The starting design is a 125-residue nanobody that rests its CDR3 loop against the target, a DUF1659 domain-containing protein from Lentilactobacillus. Every structure here is a computer model, and whether a mutation strengthens, weakens or preserves binding is calculated too, not measured.

Target sequence: MSNRAWMKSNVTYTFVGEGHEKGVKHSFAHIAQNVSADQIVDFAGVLKELTGDRVIDATIATTDHVGVE

Starting nanobody: QVQLQESGGGLVQPGGSLRLSCAASGLTSSIPAVGWFRQAPGKEREFVAMIRWGGSITDYADSVKGRFTISRDNGKNTVYLQMDSLKPEDTAVYYCAAGLYLPGFLAQEELYTSWGQGTQVTVSS

In silico complex, binder last:
Amino acid sequence: MSNRAWMKSNVTYTFVGEGHEKGVKHSFAHIAQNVSADQIVDFAGVLKELTGDRVIDATIATTDHVGVE
Amino acid sequence: QVQLQESGGGLVQPGGSLRLSCAASGLTSSIPAVGWFRQAPGKEREFVAMIRWGGSITDYADSVKGRFTISRDNGKNTVYLQMDSLKPEDTAVYYCAAGLYLPGFLAQEELYTSWGQGTQVTVSS
Repeated sequence: MSNRAWMKSNVTYTFVGEGHEKGVKHSFAHIAQNVSADQIVDFAGVLKELTGDRVIDATIATTDHVGVE
Repeated sequence: QVQLQESGGGLVQPGGSLRLSCAASGLTSSIPAVGWFRQAPGKEREFVAMIRWGGSITDYADSVKGRFTISRDNGKNTVYLQMDSLKPEDTAVYYCAAGLYLPGFLAQEELYTSWGQGTQVTVSS
């Protein structure tokens, strides 16, 4: 029987500000399983306060492990 | 202002135990999380464990679950990290940090706005 289990999640934010008006991306590993969009937006707020940049986009990538035996 | 001071680091053999302490002052309800991070030579600093004051909420990195226990002293603003079954890969400078509680992102250094100076833990035969 195959089994599919969460392994890891990363969130990538796109920042816009002085010196990078076209946008730069920064990824954060070790995000918990099943984070909500609201939680991703809340962390973007923390990043805005720390950097002074606007966060204009966020994407989440999730990797699952699939048991094949 | 939040101030943090670690103590209890040292040299220990594999399989041994250490208890780290973090004396905290200036914690507020808006800064309810206290955690431990560690940085091994040549590596990025990584999350170890956290506790939210005012409750029993804790979280641990997978690499330390079952071996490390975070706790607090109800009579003092002191947080402890009990480290059992220590391995050479646990060798690092351990930092106490205080910050925001944001579920899902507790391993992110950016949540932690105040940091101690660190205490060295060395696990070697």

Residues are numbered sequentially along each chain, not by an antibody scheme. The binder's L102, F105, Q108, E110 and L111 gather around F43, on a target helix running through Q39, V46 and L50. Binder hydrogen bonds link P103's backbone to the target's Q39, G104's backbone to that of its A32, and Q108 to the backbone of its A29. Each step mutates the running best, initially this design.

## Step 1: L102T/F105P

Would the L102T/F105P variant be expected to bind less well than the running best? Yes, far less well, and it has no reliable pose.

The binder's L102 lies against the target's D42 and F43, while F105 touches I31, Q39, I40 and F43. Threonine is smaller and more polar than leucine, and proline trades an aromatic ring for a backbone constraint. Either could be responsible, and neither is kept.

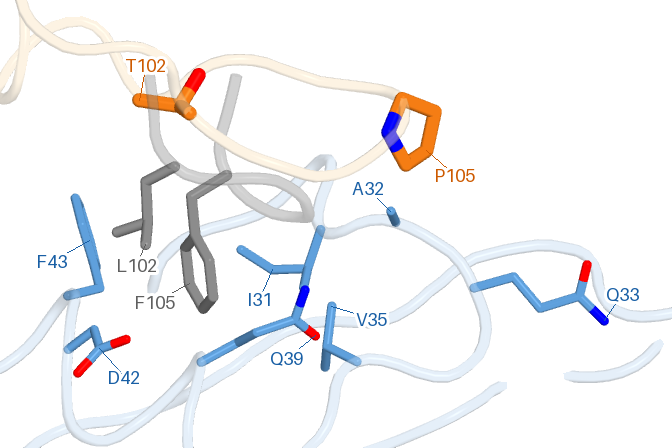
F105P and L102T laid onto the earlier pose near target I31, Q39, D42 and F43, with old side chains gray, new ones orange and target residues blue. Each close-up shows one of several predicted models, with close polar atoms joined by dashes; the text goes by what most predictions agree on, which may be fewer bonds.

## Step 2: G104V

How does G104V alter the predicted interaction? It greatly diminishes it, leaving no dependable model of the complex.

The binder's G104 hydrogen-bonds to the target's A32, backbone to backbone. Glycine allows close approaches and unusual backbone angles, and a branched valine may interfere with either.

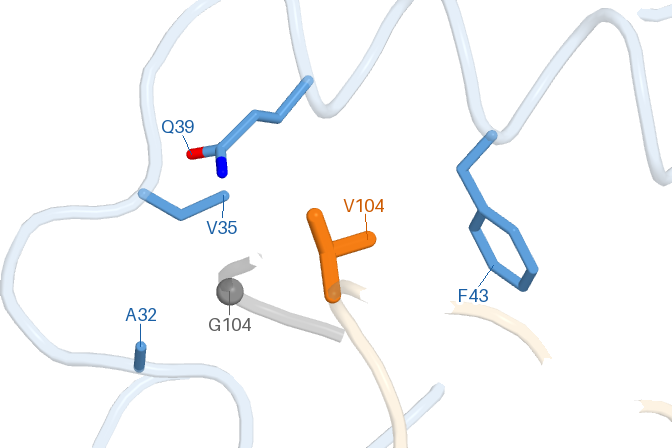
G104V beside target A32, V35, Q39 and F43.

## Step 3: L100R/Q108I

Hypothetically, would L100R/Q108I make this binder worse or better? Worse, by the prediction, so both mutations are dropped.

The binder's L100 only grazes the target's V46, whereas R100 packs against it and forms a salt bridge with E49. I108 keeps glutamine's contacts with the target's F28 and F43, but loses I31 and the hydrogen bond to A29. Nearby, binder L102 swaps D42 for V46, and binder E110 lets go of F43 and L47. The losses seem to outweigh the salt bridge, though the two mutations cannot be judged separately.

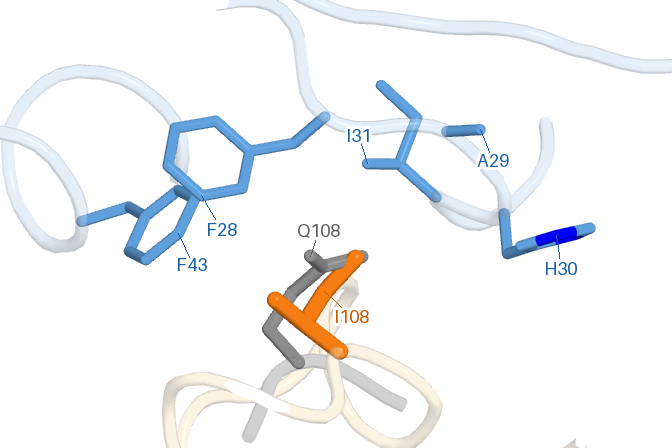
Q108I among target F28, A29, H30, I31 and F43.

## Step 4: F105M

True or false: with F105M, the modelled binder no longer binds as well as the running best? True, by a wide margin, and its placement becomes uncertain.

Methionine is hydrophobic, but slim and flexible. The binder's F105 spans the target's loop residue I31 and helix residues Q39, I40 and F43, which suggests that this spot needs a broad, rigid ring as well as a nonpolar surface.

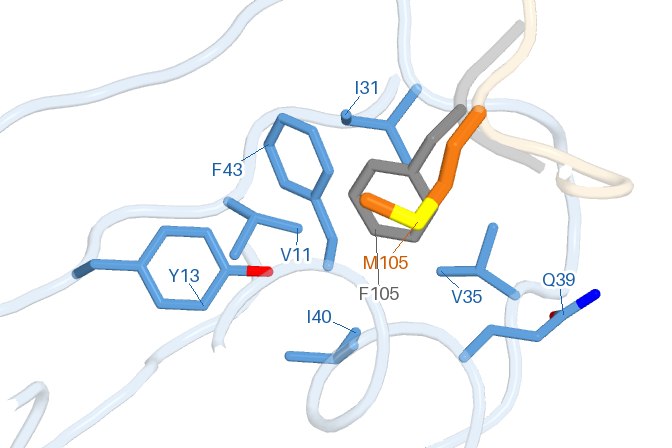
F105M laid onto the earlier pose near target I31, Q39, I40 and F43.

## Step 5: L102Y/G104S/F105W/E110R

Is the interaction likely to be reinforced by L102Y/G104S/F105W/E110R? No, it is likely to be badly undermined, and no trustworthy pose emerges.

Binder positions 102 and 105 grow bulkier beside the target's F43, and 104 gains a side chain next to A32. E110R reverses the charge of a residue that packs along the target's F43, L47 and L50. With so much changed, no single cause can be picked out.

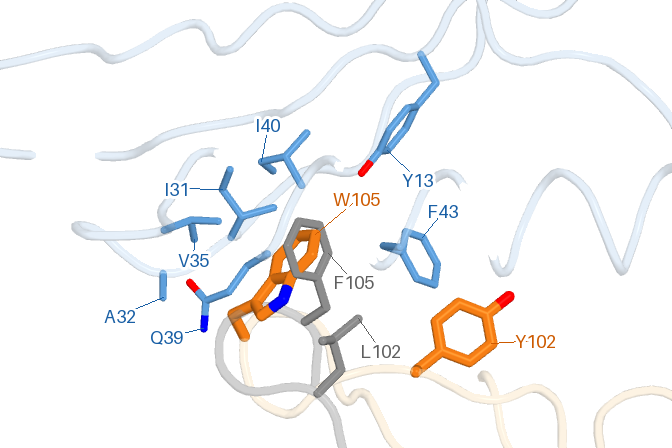
F105W and L102Y near target I31, Q39, I40 and F43.

## Step 6: L102H

Does L102H compromise predicted recognition of the target? Yes, severely, and the binder finds no settled position.

Histidine might look like a partner for the target's acidic D42, but the binder's L102 also covers F43. A flat, polar ring is probably a poor substitute for an aliphatic side chain there.

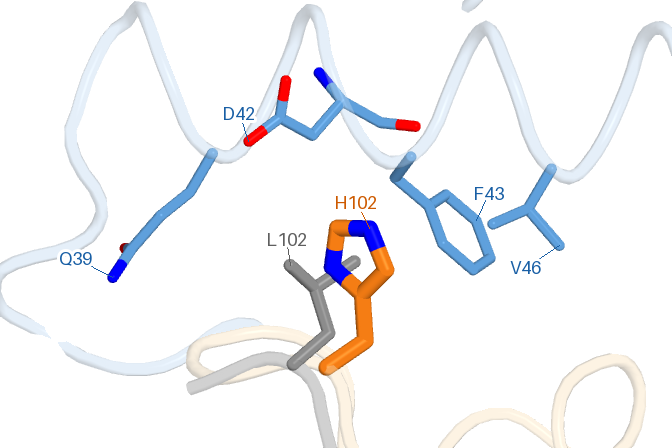
L102H beside target Q39, D42, F43 and V46.

## Step 7: G104A

Would G104A be predicted to bind less well than the running best? Yes, much less well, with no credible docking.

Alanine adds only a methyl group where the binder's backbone meets the target's A32. Since it fares as poorly as valine, the trouble appears to be having a side chain at all.

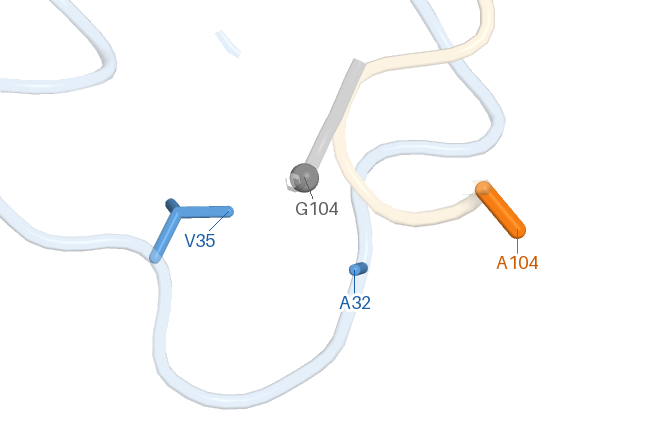
G104A laid onto the earlier pose beside target A32 and V35.

## Step 8: F105I

What does F105I do to the computed interaction? It weakens it sharply, and the pose cannot be trusted.

Isoleucine is strongly hydrophobic, but shorter than phenylalanine and branched near the backbone. It probably cannot reproduce the ring's fit between the target's I31 and F43, so shape again seems to matter.

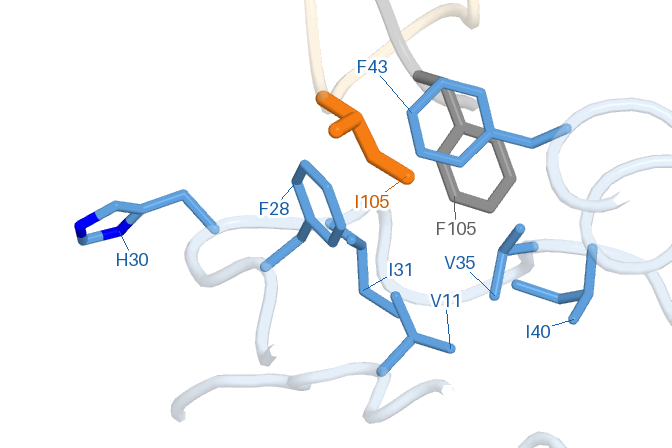
F105I near target I31, V35, I40 and F43.

## Step 9: R52K/I57S

In the model, would R52K/I57S make binding worse or better? Better, and this variant becomes the running best.

Both positions lie in the binder's CDR2, and neither holds a steady target contact before or after. R52K keeps a positive charge, while I57S replaces a hydrophobic side chain with a small polar one. The binder's F105 newly reaches V11 on a target strand, hinting at an indirect effect on CDR3 that cannot be assigned to either mutation.

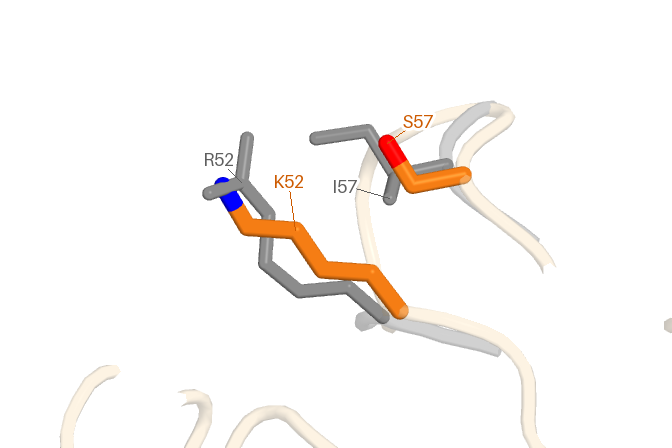
R52K and I57S, with no target residue close enough to draw.

## Step 10: P32G

True or false: with P32G, predicted binding falls below that of the running best? False, it improves, and P32G is carried forward alongside R52K/I57S.

This position in the binder's CDR1 makes no lasting contact with the target as either proline or glycine. Removing proline's backbone restraint could help the loops settle, but the contacts do not explain the gain.

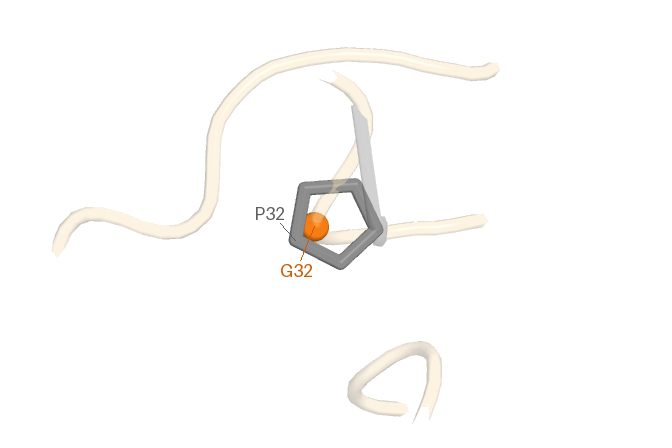
P32G, with no target residue near enough to show.

## Step 11: L102Y/A107V

Is L102Y/A107V likely to strengthen the interaction? No, it is likely to weaken it greatly, and the modelled complex becomes unreliable.

Tyrosine puts a large ring with a hydroxyl where the binder's leucine meets the target's D42 and F43. Valine enlarges the binder's A107, which only brushes the target's H30. The result echoes L102H, although A107V could share the blame.

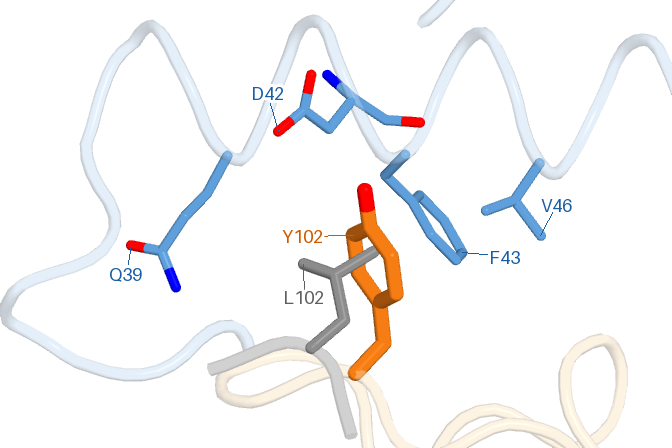
L102Y beside target Q39, D42, F43 and V46.

## Step 12: P103T/F105Y

Is recognition expected to suffer with P103T/F105Y? Yes, heavily, and no convincing pose remains.

Threonine could in principle keep the binder's backbone hydrogen bond from 103 to the target's Q39, but it lacks proline's rigidity. Tyrosine retains the ring at 105 while adding a hydroxyl near the target's nonpolar V11, I31 and I40. Burying that group may be costly, though this pair does not isolate it.

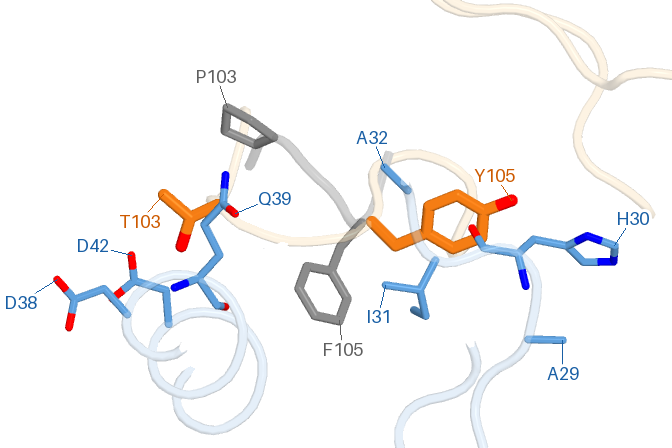
F105Y and P103T laid onto the earlier pose near target I31, A32, Q39 and D42.

## Step 13: G32T/L102I/P103F/L106G

Would G32T/L102I/P103F/L106G be expected to bind less well than the running best? No, it would bind better, and all these mutations enter the new running best.

The binder's I102 keeps leucine's contacts with the target's D42 and F43 and adds Q39. F103 gives up the backbone hydrogen bond to Q39, instead packing against that residue and V35. The binder's F105 also picks up V35 while leaving V11. Binder positions 32 and 106 make no steady target contact before or after.

Broader nonpolar packing around the target's V35 and Q39 is a plausible explanation, but the credit belongs to the set.

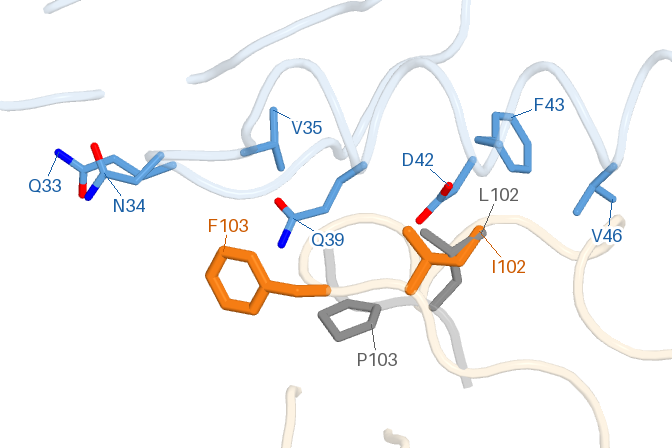
L102I and P103F beside target V35, Q39, D42 and F43.

## Step 14: F105I in the updated loop

How does F105I change the predicted interaction with these new neighbors? It greatly diminishes it, again without a reliable pose.

The binder's F105 now touches the target's V35 as well as I31, Q39, I40 and F43. The added ring at binder position 103 does not appear to compensate for losing this one.

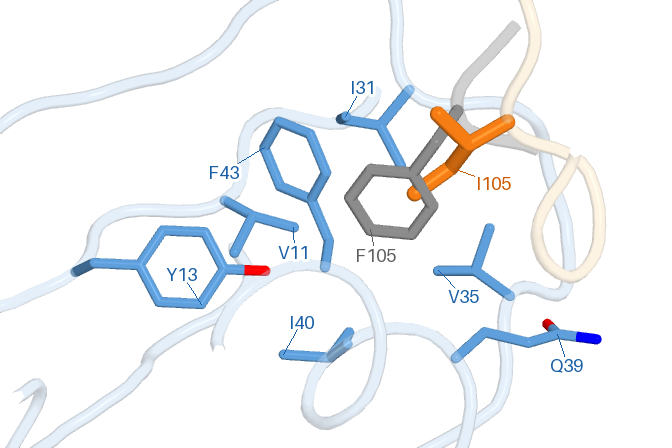
F105I laid onto the earlier pose among target I31, V35, Q39, I40 and F43.

## Step 15: F105L/A107R/Q108V/L111K

Would F105L/A107R/Q108V/L111K make the modelled binder worse or better? Far worse, with its position on the target unresolved.

The binder loses its ring at 105 and the glutamine side chain at 108, the residue that bonds to the target's A29 backbone. Arginine brings bulk and charge near the target's H30, and lysine replaces a leucine lying against its hydrophobic F43 and V46. Any of these could hurt.

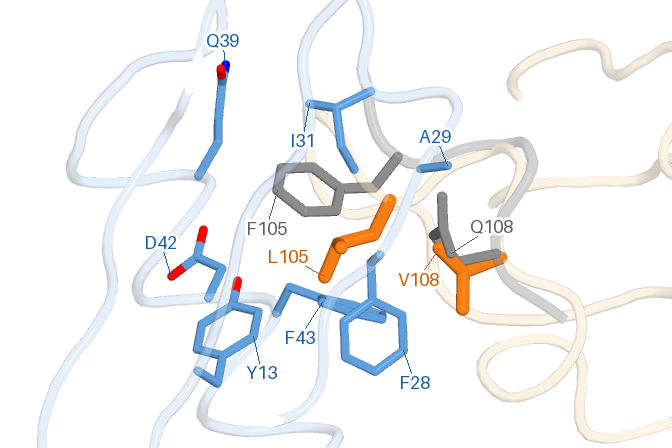
F105L and Q108V laid onto the earlier pose near target F28, A29, I31 and F43.

## Step 16: G104I/F105L

True or false: G104I/F105L is predicted to bind less well than the running best? True, and the drop is large, with no dependable pose.

Isoleucine adds bulk at the binder's backbone contact with the target's A32, and leucine offers less surface than phenylalanine to I31 and F43. Both fit earlier patterns, but their separate costs are unknown.

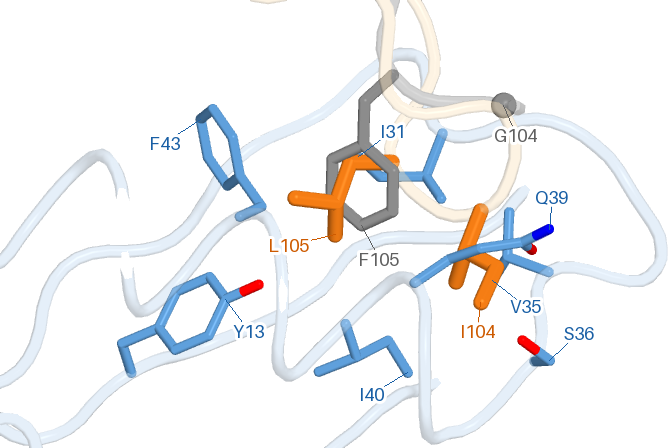
F105L and G104I laid onto the earlier pose near target I31, V35, Q39 and F43.

## Step 17: F103W/F105Y

Is the interaction likely to be reinforced by F103W/F105Y? No, it is likely to suffer greatly, and the docking becomes doubtful.

Both binder positions stay aromatic, but tryptophan enlarges the ring against the target's V35 and Q39, and tyrosine adds a hydroxyl to the one beside I31 and I40. Aromatic character alone seems insufficient for at least one of them.

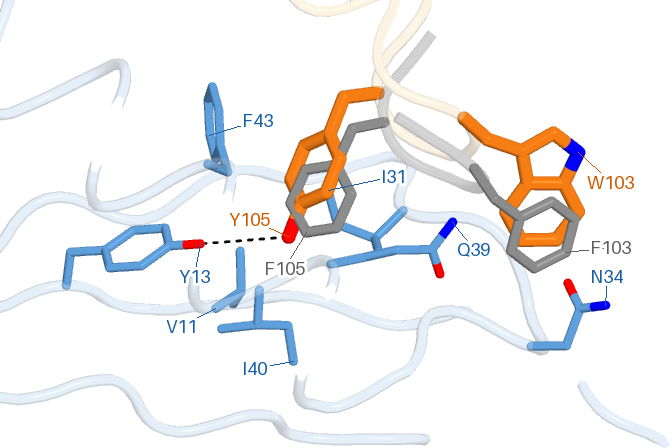
F105Y and F103W near target I31, N34, Q39, I40 and F43.

## Step 18: G104D

Does G104D compromise recognition in the model? Yes, drastically, and no clear binding pose is found.

Aspartate adds bulk and charge where the binder bonds to the target's A32. Neutral alanine and valine also fare badly, so the loss of glycine's compactness or backbone freedom is the simpler explanation.

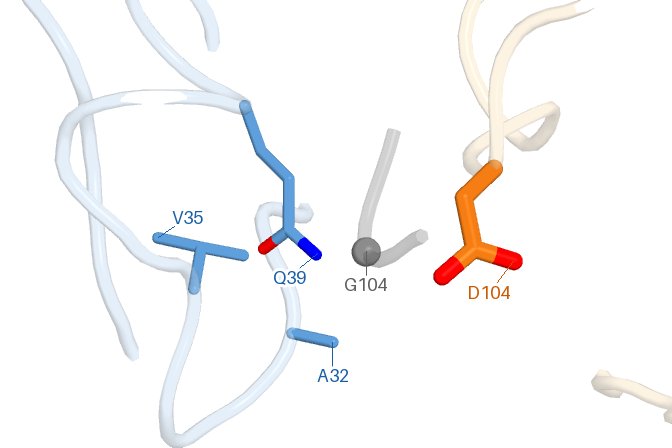
G104D laid onto the earlier pose beside target A32, V35 and Q39.

## Step 19: L100M

Would L100M be expected to bind less well than the running best? No, about as well, and the running best stays unchanged.

The binder's methionine packs against the target's V46, which leucine only skims. The fuller contact brings no clear predicted benefit, perhaps because it lies at the edge of the interface.

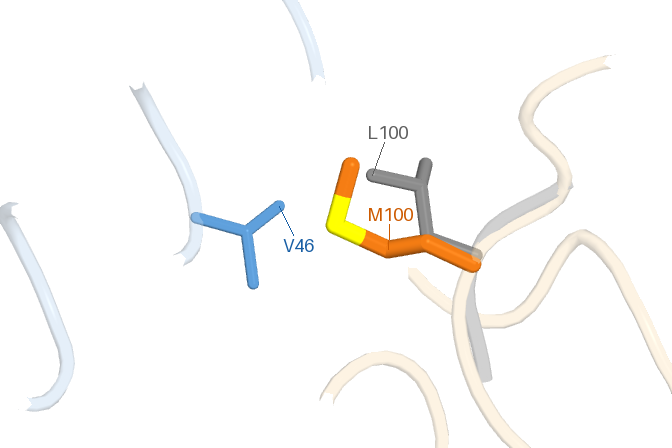
L100M beside target V46.

## What this target wants

The best design overall comes from step 13 and carries P32T/R52K/I57S/L102I/P103F/L106G relative to the start. It is predicted to bind far better than the starting nanobody, with a confidently modelled interface.

Final sequence: QVQLQESGGGLVQPGGSLRLSCAASGLTSSITAVGWFRQAPGKEREFVAMIKWGGSSTDYADSVKGRFTISRDNGKNTVYLQMDSLKPEDTAVYYCAAGLYIFGFGAQEELYTSWGQGTQVTVSS

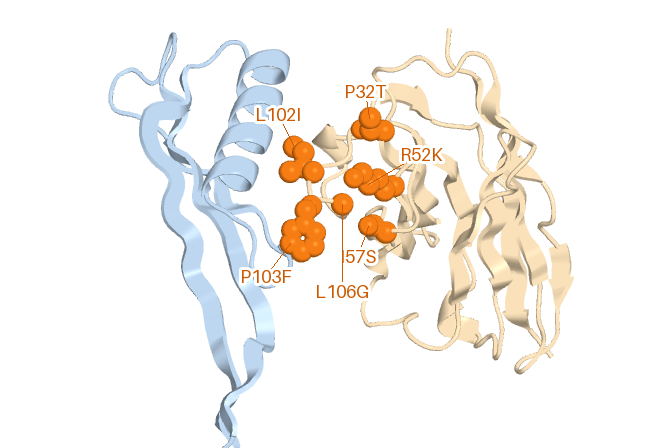
The whole final complex, with the target pale blue, the binder pale orange and side chains that differ from the start as orange spheres.

The predictions favor a CDR3 that wraps the target's F43 and reaches the loop from A29 to V35. The clearest preferences are glycine at binder position 104, bonded to the target's A32 backbone, and phenylalanine at 105, against I31, V35, Q39, I40 and F43. Every variant replacing either fares far worse, including the conservative single mutations.

At binder position 102, the models favor leucine or isoleucine over a polar ring. Phenylalanine at 103 packs against the target's V35 and Q39, though its benefit is seen only in combination. The binder's Q108, E110 and L111 complete the interface, supplying the hydrogen bond to the target's A29 and packing along F28, F43, V46, L47 and L50. They are mutated only alongside other residues, so keeping them is cautious advice.

Added contact from binder position 100 brings no clear predicted gain, whereas changes in CDR1 and CDR2 can help without touching the target. Above all, the predictions favor avoiding any side chain at 104 and any substitute for the phenylalanine at 105.